The starting design is a nanobody modelled against a tetratricopeptide repeat protein from an Atribacteria bacterium. Its three binding loops, CDR1 to CDR3, lie across a largely helical surface, while its framework meets a target loop.

Target: MKALDLATSSSSPPSGNTGIIIYLNTRIGYIYYEKKKYSQAIKYLEKAEVMSPHYLEAVYYLGLSYDKIGEKEKARKFLSRVIELAPQSEFAQEAEKKLKKFE

Starting nanobody: EVQLLESGGGLVQPGGSLRLSCAASGREFFIFQVGWFRQAPGKGREFVATIDPFGGTTYYGDSVKGRFTISRDNSKNTAYLQMNSLRAEDTAVYYCAAWDLAVASSVTLKYVSYWGQGTQVTVSS

Modelled complex:
């Protein structure tokens, strides 16, 4: 911790560092999902998804969260996107399992 | 809503040290990026340091890099700024800042969601 960021050269944090914002919102959303606070999870996961519609972890947990609050069509939309974007990923495998239960 | 309460300011000699604290209340602390800005008389607010919600990534302004360390303890809803090797030019009001990352598009002054009231740090012989 103490020396970790001594190498930073900026007098302010990077104003356009969207990657870290996407990652942090996804992490916060995941924590709310694990706490079964699905509406809060959606708030943070949607921020990440809006900033990067291809960020698989956020899209996956957004789909799961919508399923948990009974929004089946939105859940299907996001889980299908995971499969479309990365069909060979572990996220896609889990999304396929979930979607079969919708049928 | 959210309140941020700074403490630990005061008068110190050049080369000395101070530790500022920022205690947060009102909402869960782990959802916030937290940081410090400072404002010297007649100047705008200058970025000092920021730390991510989980403590993994920190950033520092060039003028304080190597001398100041930001940290947080989420179990105590508190962030800290350890200030070492203090100089006269560090004299300022120090403000705790928090960003709600669901709202902020970047970790900059423009997107600060909540401000503390400020604590005075004076470095003088």

Residues are numbered sequentially along each chain, without an antibody numbering scheme. CDR1 and CDR2 cover a hydrophobic patch formed by the target's L24, I28, I31 and Y32, and CDR3 reaches the target's N25, K43, Y44 and K47. All structures and outcomes here are computed predictions, not measurements. Each step swaps one or two binder residues in the running best, initially the starting design.

Q: Binder R27, in CDR1, sits near the like charge of target K43. What does R27->Q do?

A: It scores level with the running best and is not kept. Q27 finds no steady partner, and the pose shifts, costing binder D100 its bonds to target K43 and Y44. Those losses may offset any relief from repulsion.

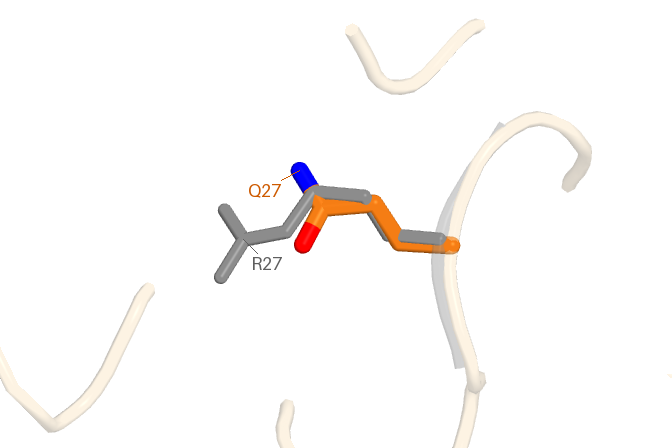
R27->Q, with the old side chain in gray and the new in orange; target residues, blue in these close-ups, are too distant to appear. Here and below, any dashes link polar atoms that lie close in one sampled model; the discussion ignores those that don't recur across predictions.

Q: In CDR3, A102 rests against target K43 and Y44. How does A102->R fare?

A: The variant scores below the running best. Arginine keeps those contacts and adds a backbone hydrogen bond to target K47, but brings positive charge beside K43. Repulsion and bulk probably move the pose, and binder D100 loses its salt bridge.

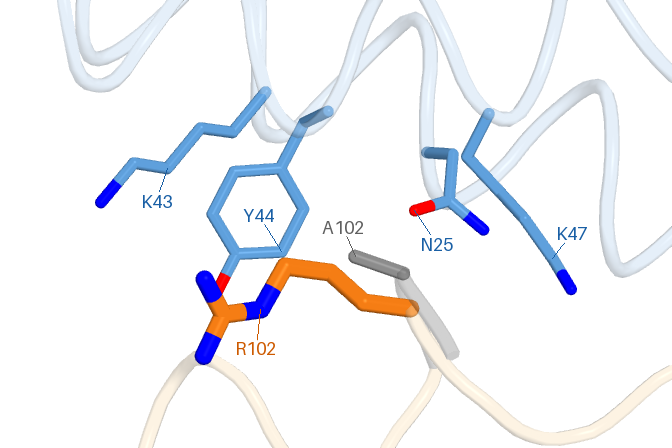
A102->R with target N25, K43, Y44 and K47.

Q: CDR2's P53 lies against target L24. What follows from P53->A?

A: The score falls below the running best. Alanine only grazes L24, and the shifted binder loses D100's bonds to target K43 and Y44. Proline's ring likely supplies both hydrophobic contact and loop rigidity.

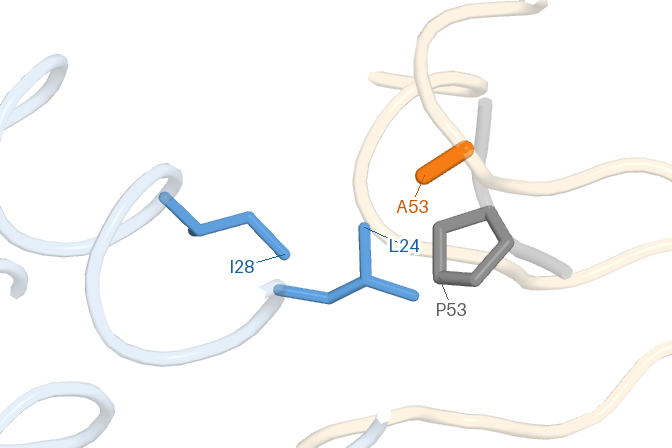
P53->A with target L24 and I28.

Q: CDR3's L101 touches target L24, and its backbone hydrogen-bonds to target N25. What about L101->P?

A: It scores far below the running best, and no reliable binding position emerges. Proline lacks an amide hydrogen and restricts the backbone, which could disrupt both the bond and the loop.

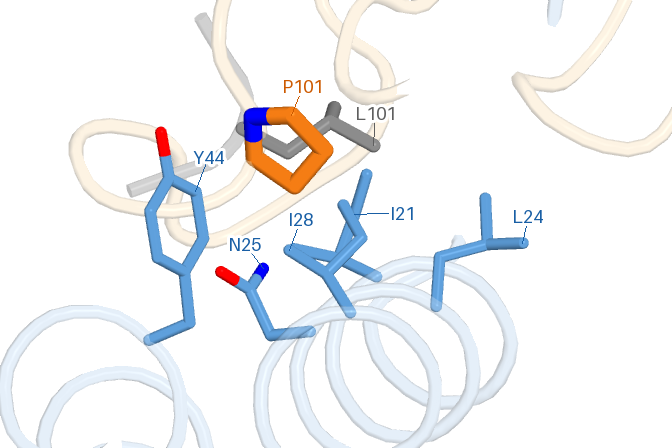
L101->P laid onto the earlier pose, with target I21, L24, N25, I28 and Y44.

Q: T57, in CDR2, just brushes target I20. What comes of T57->H?

A: The score holds about even, and threonine stays. Histidine does settle against I20, but this peripheral contact appears to add little.

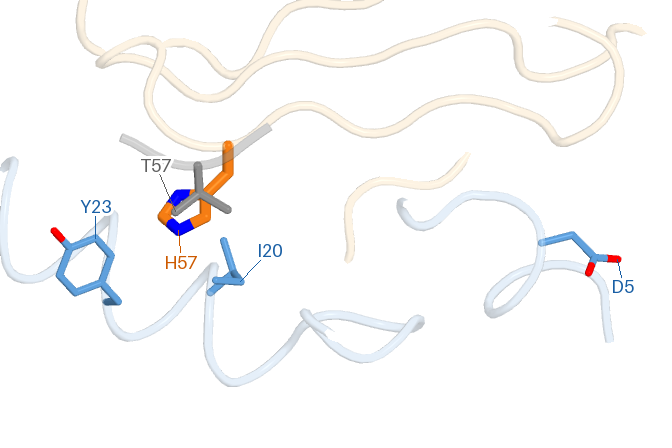
T57->H with target D5, I20 and Y23.

Q: Binder I31, in CDR1, nestles against target I28, Y32 and Y44. How does I31->V compare?

A: This scores above the running best and replaces it. Valine keeps the same partners, while a shift in pose brings binder L101 against target I28. The smaller side chain may let the neighboring loops seat more snugly.

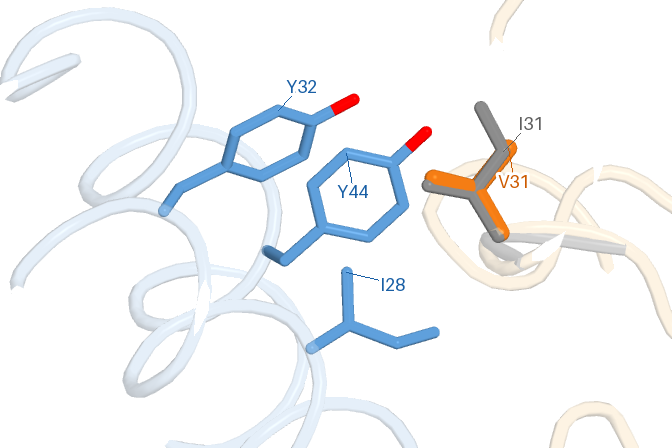
I31->V with target I28, Y32 and Y44.

Q: CDR1's E28 touches and hydrogen-bonds to target Y32, and now forms a salt bridge with target K37. A102 lies against target K43 and Y44. What do E28->D and A102->G do together?

A: The pair scores above the running best, and both carry forward. D28 keeps Y32 but gives up K37. G102 trades its packing for a backbone hydrogen bond to target N25, and binder D100 gains packing against Y44. Glycine may let CDR3 settle closer, though neither swap can be credited alone.

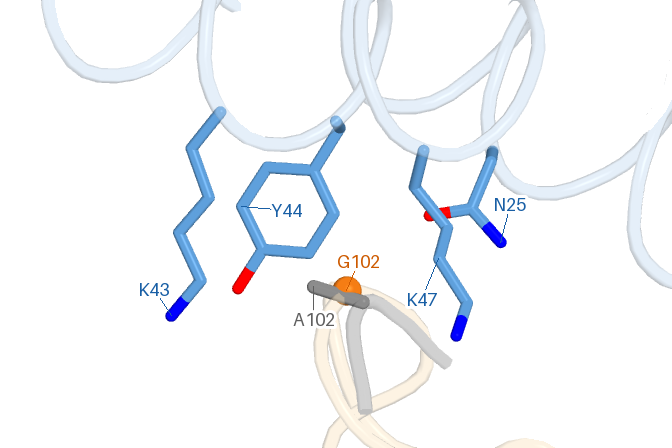
A102->G with target N25, K43, Y44 and K47.

Q: CDR3's D100 pairs with the charge of target K43, and both touches and hydrogen-bonds to target Y44. What happens with D100->F?

A: The result is far below the running best, with no dependable pose. Phenylalanine can make neither polar bond and is probably too bulky here.

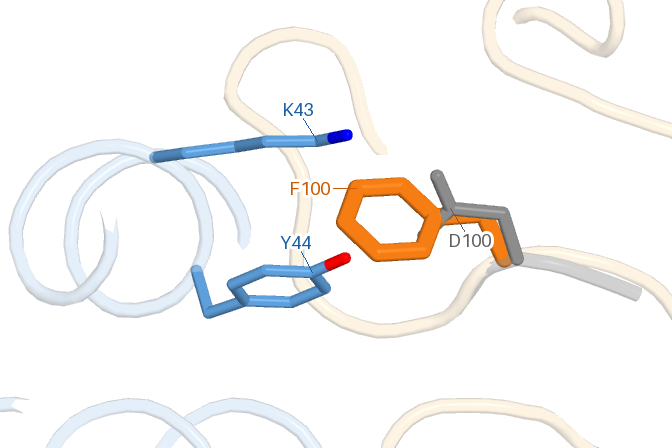
D100->F laid onto the earlier pose, with target K43 and Y44.

Q: CDR2's Y59 now rests on target P14, while L101 contacts target L24, N25 and I28. How do Y59->V and L101->V fare?

A: Together they score below the running best. The pose moves, V59 has no steady partner, and V101 keeps N25 and I28 but loses L24. Shorter reach at either position could be responsible.

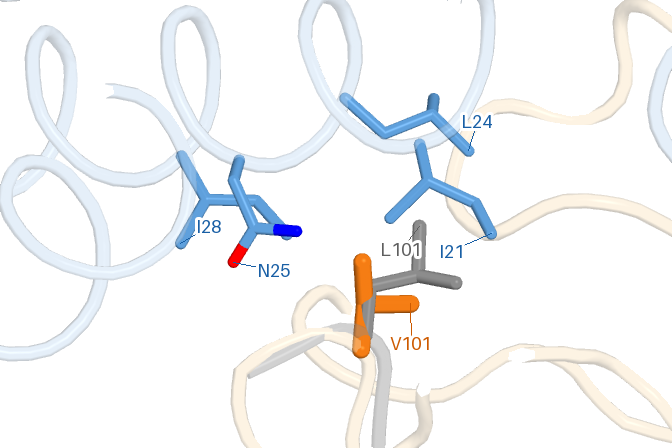
L101->V with target I21, L24, N25 and I28.

Q: The backbone of CDR3's A104 hydrogen-bonds to target K47. What does A104->S change?

A: The score is much the same, so alanine stays. Serine only skims target I21 and K47, suggesting that this particular bond is dispensable.

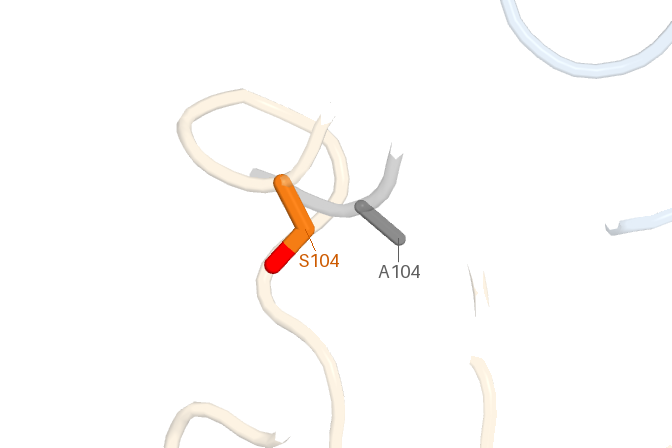
A104->S, with no target residue near enough to draw.

Q: CDR2's F54 spreads across target L24, R27, I28 and I31, while CDR3's Y111 has no steady target contact. What of F54->M with Y111->F?

A: They score far below the running best, and the predicted placement becomes unreliable. Losing F54's broad ring is the likelier cause, but Y111 could matter to the binder's own structure.

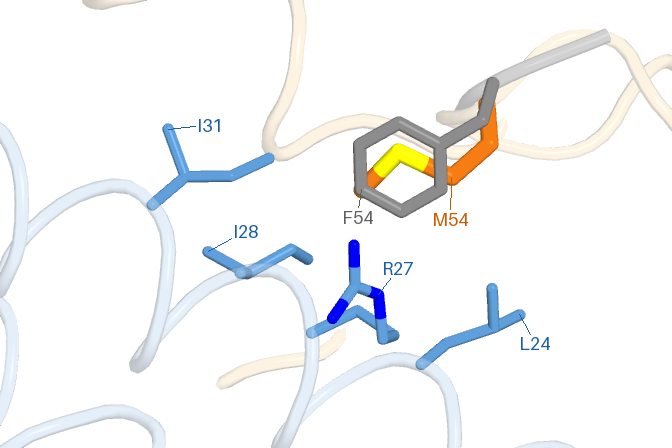
F54->M with target L24, R27, I28 and I31.

Q: L109, in CDR3, makes no lasting contact with the target. What does L109->G do?

A: It lands below the running best. Glycine has no partner either, but the pose shifts. Binder T50 gains target P14, while binder L101 loses target I28 and binder V103 loses its bond to target K47. Leucine may support the loop's shape from within.

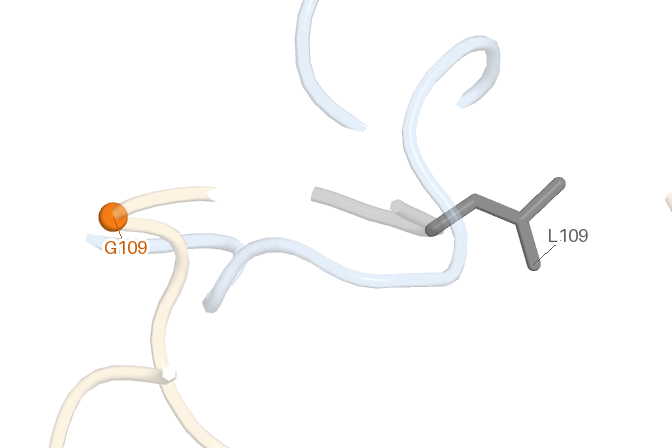
L109->G, with no target residue near enough to draw.

Q: CDR1's F30 covers target I28, I31 and Y32, and Y59 touches target P14. How do F30->I and Y59->F compare?

A: The combination scores below the running best. I30 barely reaches target I28 and I31, F59 moves to target L4 and D5, and binder D100 loses its packing against target Y44. Thinner coverage of the hydrophobic patch is a plausible cause, though the swaps are not separated.

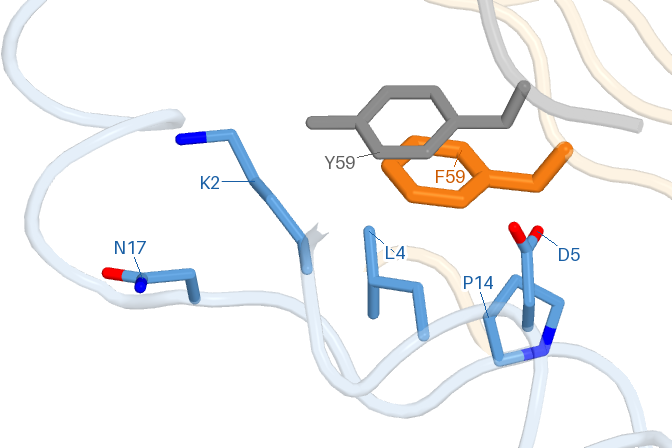
Y59->F with target K2, L4, D5, P14 and N17.

Q: CDR3's V107 grazes target P13. What comes of V107->F?

A: Its score rises above the running best, and the swap is kept. The ring spans target P13 and I21, and binder L101 also reaches I21. This added hydrophobic contact seems to outweigh the loss of binder G102's bond to target N25.

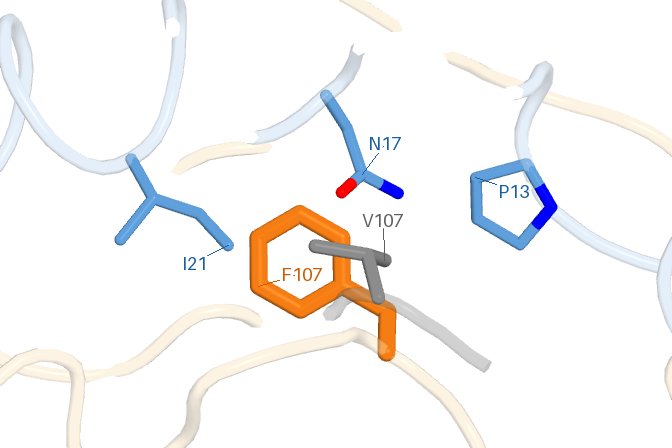
V107->F with target P13, N17 and I21.

Q: Binder D28 touches and hydrogen-bonds to target Y32. What about D28->F?

A: The variant ends up far below the running best. Phenylalanine still touches Y32 but cannot make that bond. The pose shifts, weakening contacts with target Y44 and I21, so a polar partner for Y32 may help align the binder.

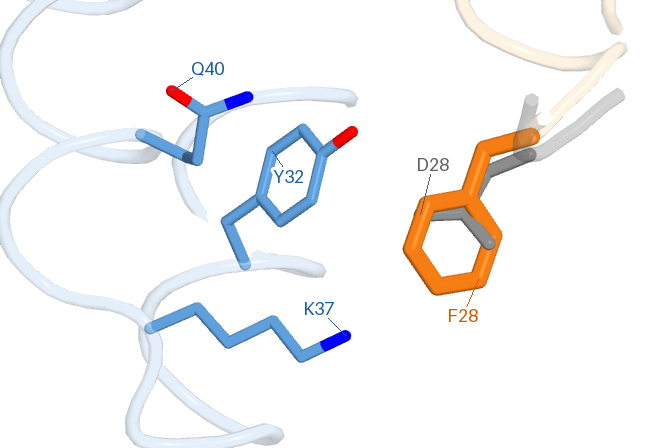
D28->F with target Y32, K37 and Q40.

Q: Binder R27, still near target K43, now hydrogen-bonds to target Y44. How does R27->Q fare in this setting?

A: It scores on a par with the running best and is set aside. Glutamine keeps the Y44 bond without the charge. Binder G102 regains target N25 while binder F107 loses target P13, changes that may cancel.

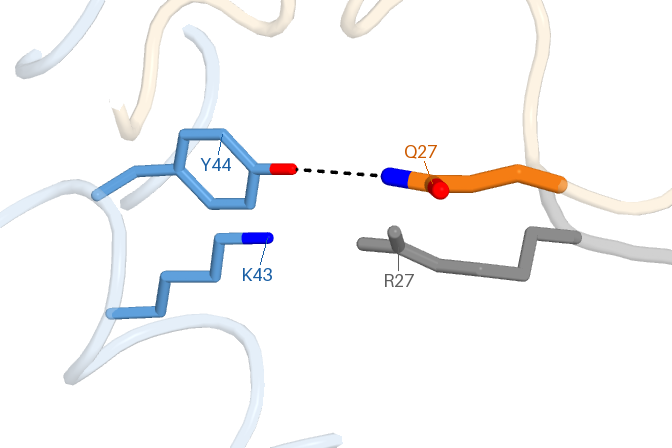
R27->Q with target K43 and Y44.

Q: P53 still lies against target L24. What does P53->A do with the accumulated swaps in place?

A: Again it scores below the running best. Alanine loses L24, and the shifted binder gains contacts with target S15 and I28 but gives up packing against target P13, I21 and Y44. The repeat supports a role for proline in seating CDR2.

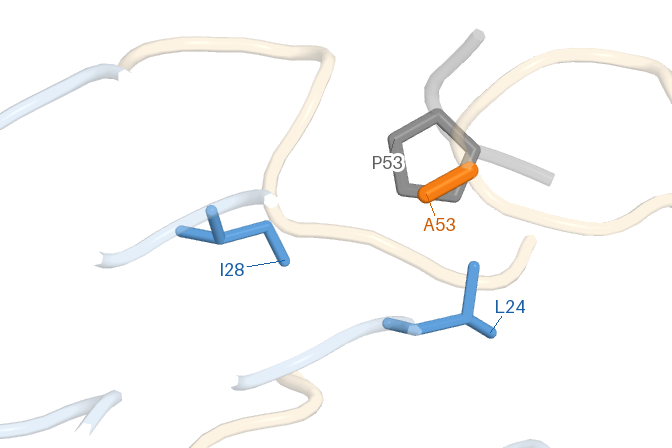
P53->A with target L24 and I28.

Q: In CDR3, S106 brushes target I21, and F107 spans target P13 and I21. What follows from S106->F and F107->V?

A: These score far below the running best. F106 merely skims target G16, and both V107 and binder L101 lose I21. Undoing the earlier gain at 107 probably contributes, and bulk at 106 may add to the cost.

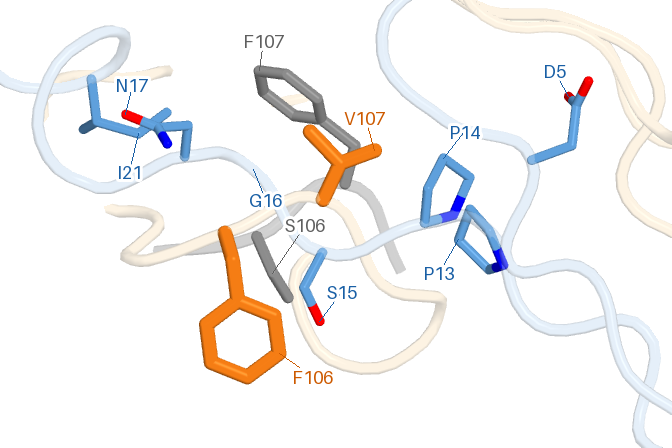
S106->F and F107->V with target D5, P13, P14, S15, G16, N17 and I21.

Q: Binder R27 remains beside target K43 and bonded to target Y44. What does R27->T change?

A: The score hardly moves, and arginine stays. Threonine has no steady partner, and binder F107 loses target P13, while binder V31 and Y59 pick up target I28 and L6. Position 27 appears tolerant.

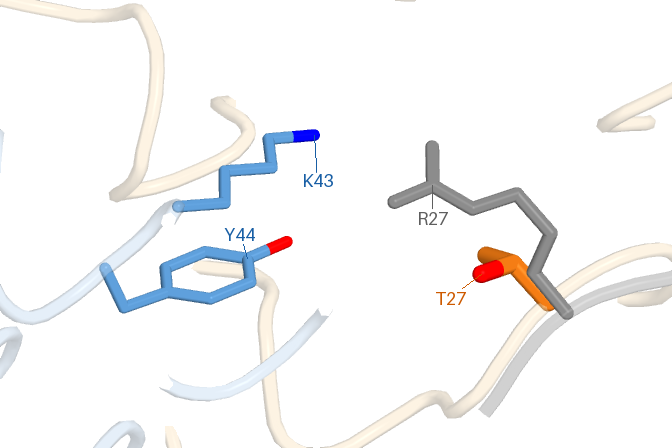
R27->T with target K43 and Y44.

The best design overall carries E28->D, I31->V, A102->G and V107->F. It scores far above the start, and its interface is predicted with confidence.

Final nanobody: EVQLLESGGGLVQPGGSLRLSCAASGRDFFVFQVGWFRQAPGKGREFVATIDPFGGTTYYGDSVKGRFTISRDNSKNTAYLQMNSLRAEDTAVYYCAAWDLGVASSFTLKYVSYWGQGTQVTVSS

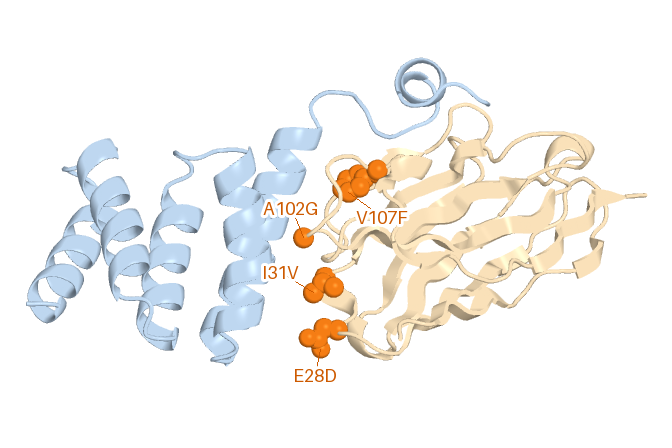
The final complex, with the target pale blue, the binder pale orange and the changed side chains as orange spheres.

The predictions favor close hydrophobic coverage of target L24, I28, I31 and Y32. On the binder, that means proline at 53, a compact valine at 31 and leucine at 101. The rings at 30 and 54 also look worth keeping, although each is tested only alongside another swap. Phenylalanine at 107 extends the coverage to target P13 and I21.

Around that patch, the predictions favor aspartate at binder 100 for target K43 and Y44, a hydrogen-bonding acid at 28 for target Y32, and a small residue at 102, with CDR3's backbone free to bond to target N25 and K47. Binder positions 27, 57 and 104 tolerate the swaps tried. The changes to avoid are bulky hydrophobic groups at 28 or 100, arginine at 102, proline at 101, and glycine at 109, where leucine seems to matter without any steady hold on the target.